Interviewer: A tryptophan sits on a helix in the binding site of this SLAP domain-containing protein from Fictibacillus, beside a patch of strands. The target sequence is: MQRLMFEQKWDQTISEQDRALITNLFEQSKHEEGAPVKFTFVRSALNHKGDLLVMCLLHHFGGETLTFSEQELTYYEKGSAVAQSVFTITHTALPPHTSMPWTFIFPKQTVMKQPTLAHGELRL

The starting design, a 64-residue minibinder, is: LEEFYFEFSEDEIITQPLAQFFLFYQELKEKAKGASEEEKKKLEEELEKNLSKLEKVLKEEKNQ

Computed backbone of the complex, before any changes:
């Protein structure tokens, strides 16, 4: 059975609005077939430097503890690659069959075209 | 408020709470556009509540 996990600091700071949104998205996406790791998009924004913040729900469907390390991710909008970078989640690992919300931050220099910020998709 | 600075960092303990608050703040700014005075007051209360959560987490990290 897939579980929803909040990293400790995430859990302490999340707004009640976002907790409800993420919980609903988890219930809608917890049984998706396909790759052992998938992402559900929540929302995105740009900061003042042009860095792209992408909040998502990271799904680990595999049966072993996942350490997310040196993993290249590409962010797409309408099928077009917008940003690509390499990420490590240092202070937490995902237990088997666990989904966790996370924000991936693409530095400005890794943003290849102007984001629309409407709806996006993260892929390995 | 629009001057909330967010910088990429390898320290995810600090970066994730900051990014989460930044994204929440952006949503509240959009909601405030065209909102009534009563609605704006409620949004400001929500912002202050979540800022307090963030400040507590960041303060605990400095004290460790």
């Amino acid at each position: 059975m897939q579980r929803l996990m909040f990293e400790q600091k995430w859990d302490q700071t999340i707004s009640e609005q976002d907790r409800a949104l993420i919980t609903n998205l988890f219930e809608q996406s917890k049984h998706e077939e396909g790759a052992p790791v998938k992402f559900t998009f929540v929302r995105s924004a740009l900061n003042h430097k042009g860095d792209l913040l992408v909040m998502c729900l990271l799904h680990h469907f595999g049966g072993e503890t996942l350490t997310f390390s040196e993993q290249e991710l590409t962010y797409y909008e309408k099928g077009s690659a917008v940003a690509q970078s390499v990420f490590t989640i240092t202070h937490t690992a995902l237990p088997p069959h666990t989904s966790m919300p996370w924000t991936f931050i693409f530095p400005k220099q890794t943003v290849m075209k102007q984001p629309t910020l409407a709806h996006g998709e993260l892929r390995l | 408020l629009e001057e909330f600075y967010f910088e990429f960092s390898e320290d995810e303990i600090i970066t994730q709470p900051l990014a989460q608050f930044f994204l929440f703040y952006q949503e509240l700014k959009e909601k405030a556009k065209g909102a009534s005075e009563e609605e704006k007051k409620k949004l400001e209360e929500e912002l202050e509540k979540n800022l307090s959560k963030l400040e507590k987490v960041l303060k605990e990290e400095k004290n460790q």

How do they meet?

Designer: The binder's first helix lies across that tryptophan, target W10, and the strands, while its second helix reaches target K9 to Q17. All structures here are modelled, and every verdict on binding is computed from them rather than measured. Each mutant is compared with the best design so far, the reference. Substituted residues are the binder's, and their contact partners are the target's.

Interviewer: Take F8L/K40R. Loop residue F8 rests on target I105, while K40, in the second helix, has no lasting contact.

Designer: Predicted binding is about unchanged. Neither new residue holds onto the target, so the phenylalanine's contact seems dispensable.

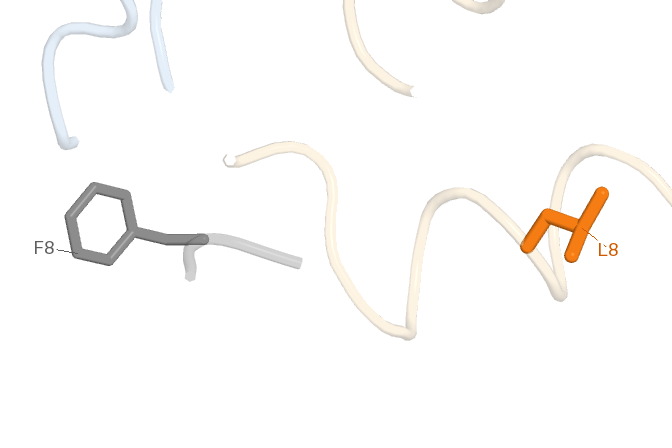
F8L, old binder overlaid on the new pose, with the old side chain gray and the new orange; target residues, blue in close-ups, are too distant to appear. In every panel, a dashed line is a polar contact in that particular model; some don't hold up in repeat predictions, and the text doesn't count them.

Interviewer: What about L23E/L54S? L23, in the first helix, sits against target A45, L53 and M55; L54, in the second, grazes T13.

Designer: A large predicted loss, with no reliable placement of the binder. Burying a charge on that hydrophobic patch is probably costly, though serine could also weaken the binder's fold.

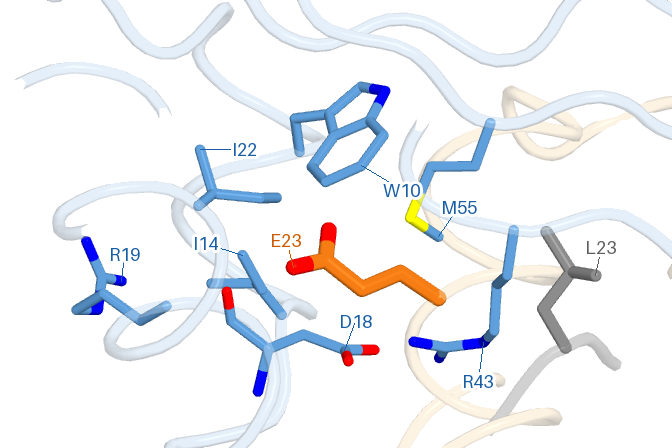
L23E overlaid on the earlier pose, with target W10, R43 and M55.

Interviewer: And F22V/N50V? F22 covers target L46, N47 and L53, and N50 meets S15.

Designer: The prediction hardly moves. V22 keeps N47 and L53, and V50 keeps S15, so a smaller hydrophobic group apparently suffices at 22.

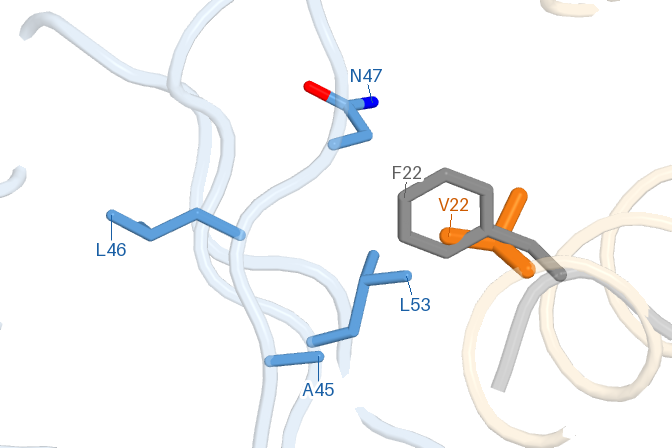
F22V with target L46, N47 and L53.

Interviewer: P17D/F22N/F24D changes that same F22, along with P17, against target T13, and F24, against S15.

Designer: Predicted binding is far weaker. D17 hydrogen-bonds to T13, N22 retains only L53, and D24 forms a salt bridge with R43 but lies near the negative D18. Repulsion and lost hydrophobic contact may both contribute.

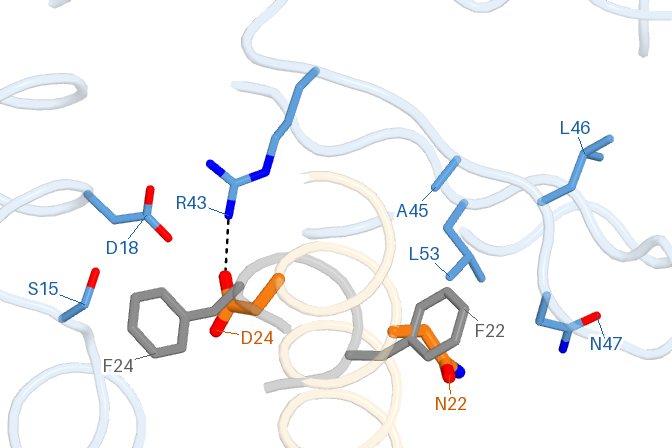
F22N and F24D with target D18, R43 and L53.

Interviewer: How does Y5S/T15W/F24Y fare? Loop residue Y5 leans on target H48, T15 skims I105, and F24 meets S15.

Designer: It comes out about level. S5 nearly lets go of H48, W15 settles against I105, and Y24 keeps S15. The effects may be small or may cancel.

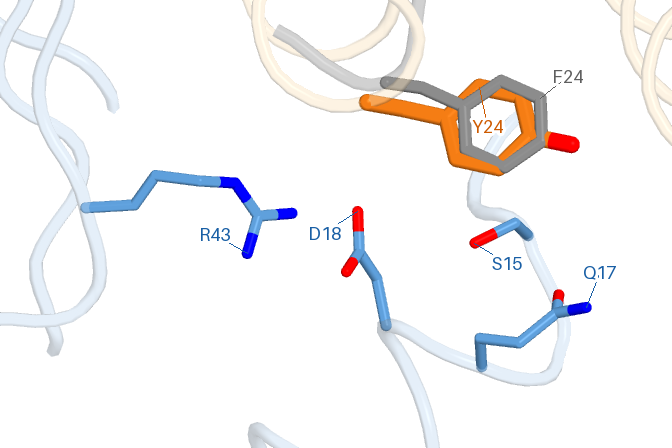
F24Y with target S15, D18 and R43.

Interviewer: Consider Q16K/A19V. Q16 lies against target W10, W102 and T103, hydrogen-bonding to W10 and the T103 backbone. A19 also touches T103.

Designer: The predicted loss is large, and the model finds no convincing pose. Lysine may be a poor substitute for an amide between tryptophans, or branched valine may crowd the strand.

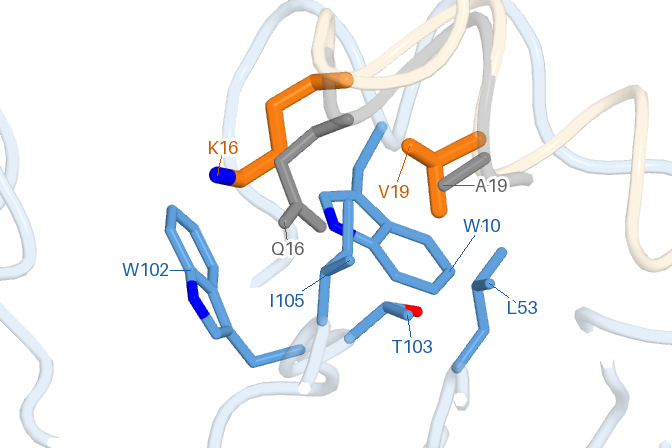
Q16K and A19V with target W10, W102 and T103.

Interviewer: What of P17L/Q20Y? P17 touches target T13. Q20 lies against W10 and I14, hydrogen-bonding to their backbones and to T13.

Designer: A predicted gain, making this the reference. L17 reaches K9 and W10. Y20 contacts W10, I14, D18 and M55, with hydrogen bonds to S15 and D18, while binder Q16 leaves W10. Fuller hydrophobic coverage may help, as may removing a helix-straining proline.

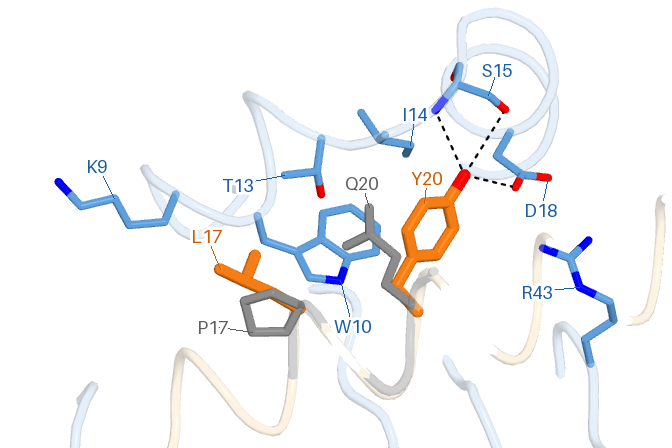
P17L and Q20Y with target K9, W10, I14 and D18.

Interviewer: Then F22M/E27S/E46Q? F22 covers target L46, N47 and L53, E27 now only brushes R43, and E46 has no stable partner.

Designer: Predicted binding is stronger, and all three substitutions join the reference. M22 contacts L53, S27 meets R43, and Q46 grazes Q17. Binder Q26 also reaches target A45. Slimmer side chains may let the helix settle, but no substitution can be singled out.

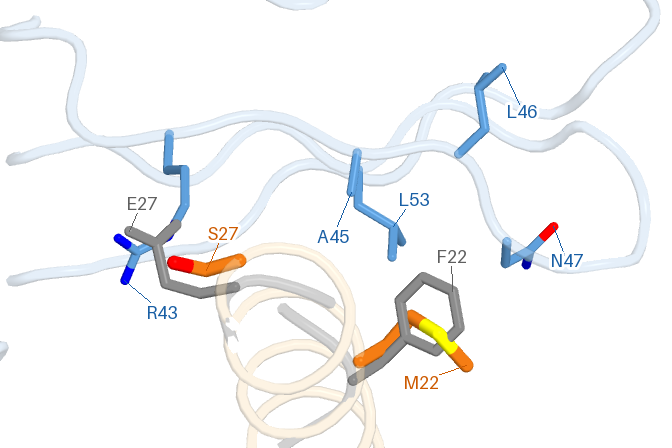
F22M and E27S with target R43, N47 and L53.

Interviewer: In T15N/E61Y, T15 skims target I105, and E61, near the binder's end, forms a salt bridge with K9.

Designer: This brings a predicted gain and becomes the reference. N15 still only skims I105, and Y61 lies against K9 without the bridge. Binder A19 gains target I105, and M22 gains N47. The ring may suit lysine's hydrocarbon stem, though the cause isn't isolated.

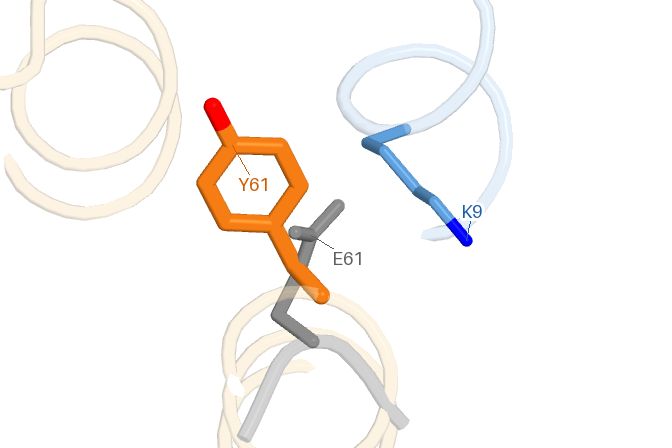
E61Y with target K9.

Interviewer: How about A19Y/Y20H? A19 touches target T103 and I105, while Y20 spans W10, T13, I14, D18 and M55 and bonds to the S15 backbone.

Designer: Much weaker binding is predicted. Y19 adds L53; H20 keeps its D18 hydrogen bond but loses T13 and S15. A bulky ring in alanine's place may disturb the fit, though histidine could share responsibility.

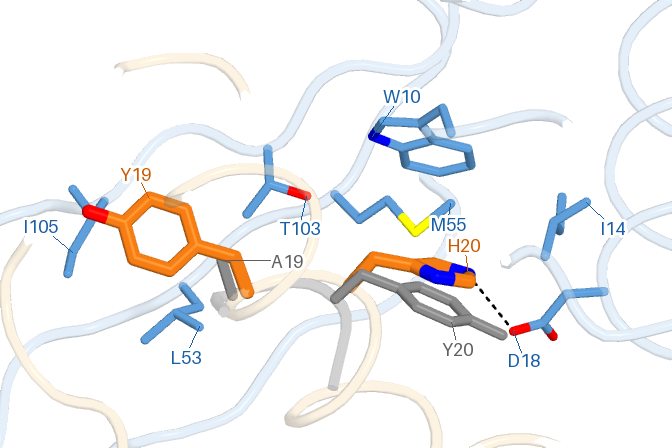
A19Y and Y20H with target W10, D18, T103 and I105.

Interviewer: And E7Q/L23H? Binder E7, in a loop, has a salt bridge to target K49. L23 contacts R43, S44, A45, L53 and M55.

Designer: That is a predicted loss. Q7 only grazes K49. H23 keeps leucine's neighbours and hydrogen-bonds to the L53 backbone, but a polar ring probably suits this greasy patch less well. The missing bridge could also matter.

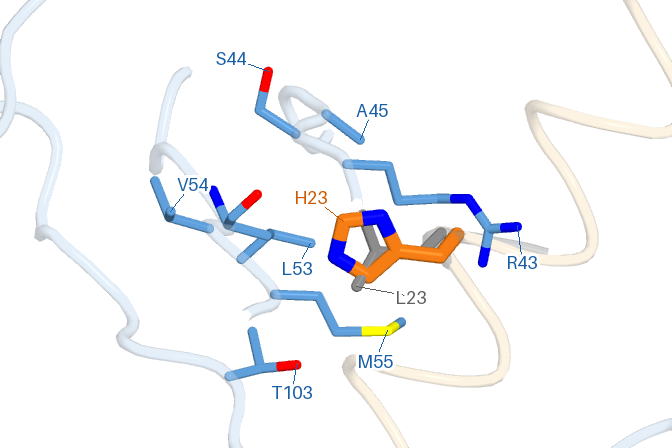
L23H with target A45, L53 and M55.

Interviewer: E10S/G34T alters two loop residues, neither in regular contact with the target.

Designer: Predicted binding holds steady. The replacements also stay clear, which probably explains it.

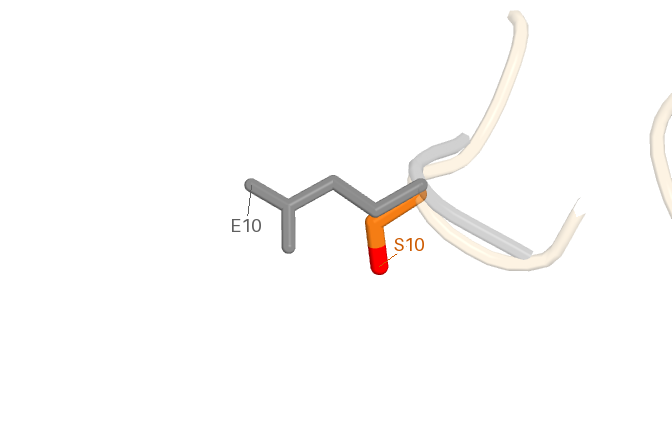
E10S, with no target residue near enough to draw.

Interviewer: E10S/V57G pairs that substitution with a change at V57, which touches target K9, Q12 and T13 from the second helix.

Designer: No real change is predicted. Neither new residue engages the target, so valine's contacts appear to contribute little.

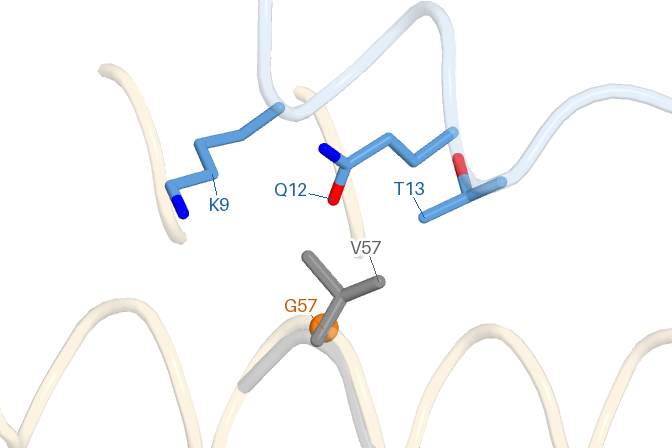
V57G with target K9, Q12 and T13.

Interviewer: What happens with Y20N/K40I? Y20 has its broad contacts around target W10 and D18, and K40 has none that persist.

Designer: Predicted binding stays much the same. N20 keeps W10 and M55 and hydrogen-bonds to T103, while I40 stays clear. Binder Q16 regains target W10, perhaps compensating. Tyrosine thus seems replaceable, which casts more suspicion on A19Y earlier.

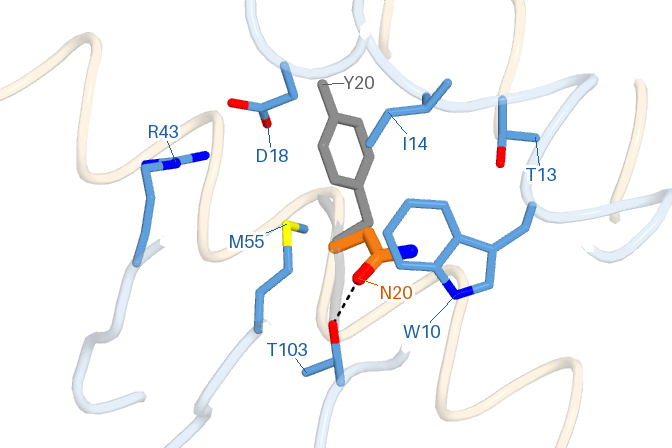
Y20N with target W10, D18, M55 and T103.

Interviewer: Take L18T/M22I. L18 has no consistent partner, and M22 touches target N47 and L53.

Designer: Neither a gain nor a loss is predicted. T18 stays off the target and I22 keeps both neighbours, suggesting again that various hydrophobic shapes fit there.

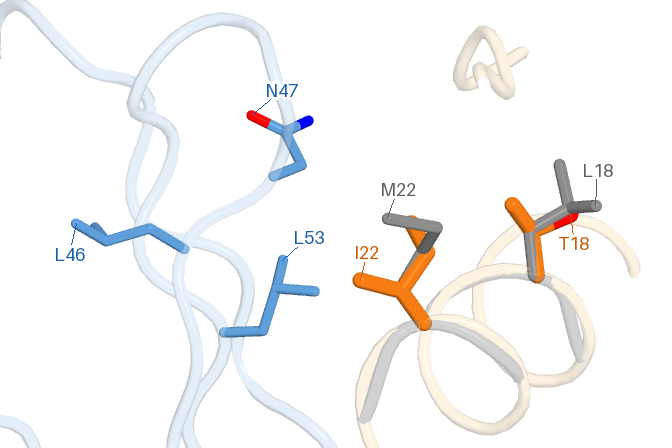
L18T and M22I with target L46, N47 and L53.

Interviewer: And E7R/E12Q? Binder E7 pairs with target K49. E12 lies along target I89 to H91 and W102, hydrogen-bonding to T90 and the H91 backbone.

Designer: The prediction is essentially level. R7 puts a like charge beside K49, and binder Q12 keeps similar contacts, bonding to T90 and the T88 backbone. Neither negative charge looks essential, which points toward L23H for the earlier predicted loss.

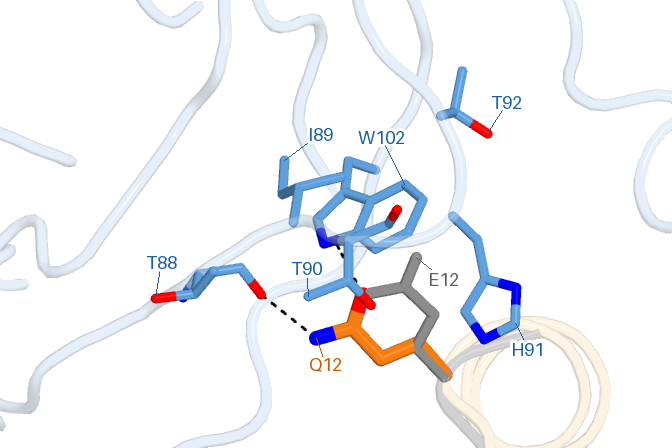
E12Q with target T88, T90, H91 and W102.

Interviewer: Which design comes out best overall?

Designer: The one carrying T15N/P17L/Q20Y/F22M/E27S/E46Q/E61Y, with a confidently modelled interface and far stronger predicted binding than the start. Its sequence is: LEEFYFEFSEDEIINQLLAYFMLFYQSLKEKAKGASEEEKKKLEEQLEKNLSKLEKVLKEYKNQ

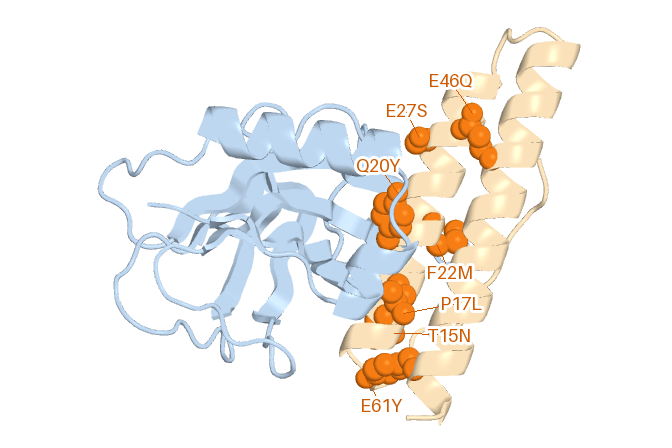
The final complex, target pale blue and binder pale orange, with side chains that differ from the start as orange spheres.

Interviewer: So what does this target want?

Designer: The predictions favor a first helix that covers target W10 and the neighbouring strands. On the binder, that means leucine at 23 against target A45, L53 and M55, glutamine at 16 and a small residue at 19 beside T103, and leucine at 17 with tyrosine or asparagine at 20 around W10. Position 22 accepts varied hydrophobic side chains, and 12 takes glutamate or glutamine against the T90 loop. Serine at 27 and tyrosine at 61 accompany predicted gains.

They disfavor polar residues at 23, lysine at 16, bulk at 19, and the combination of aspartates at 17 and 24 with asparagine at 22. Because substitutions come in groups, each single-position preference remains an inference.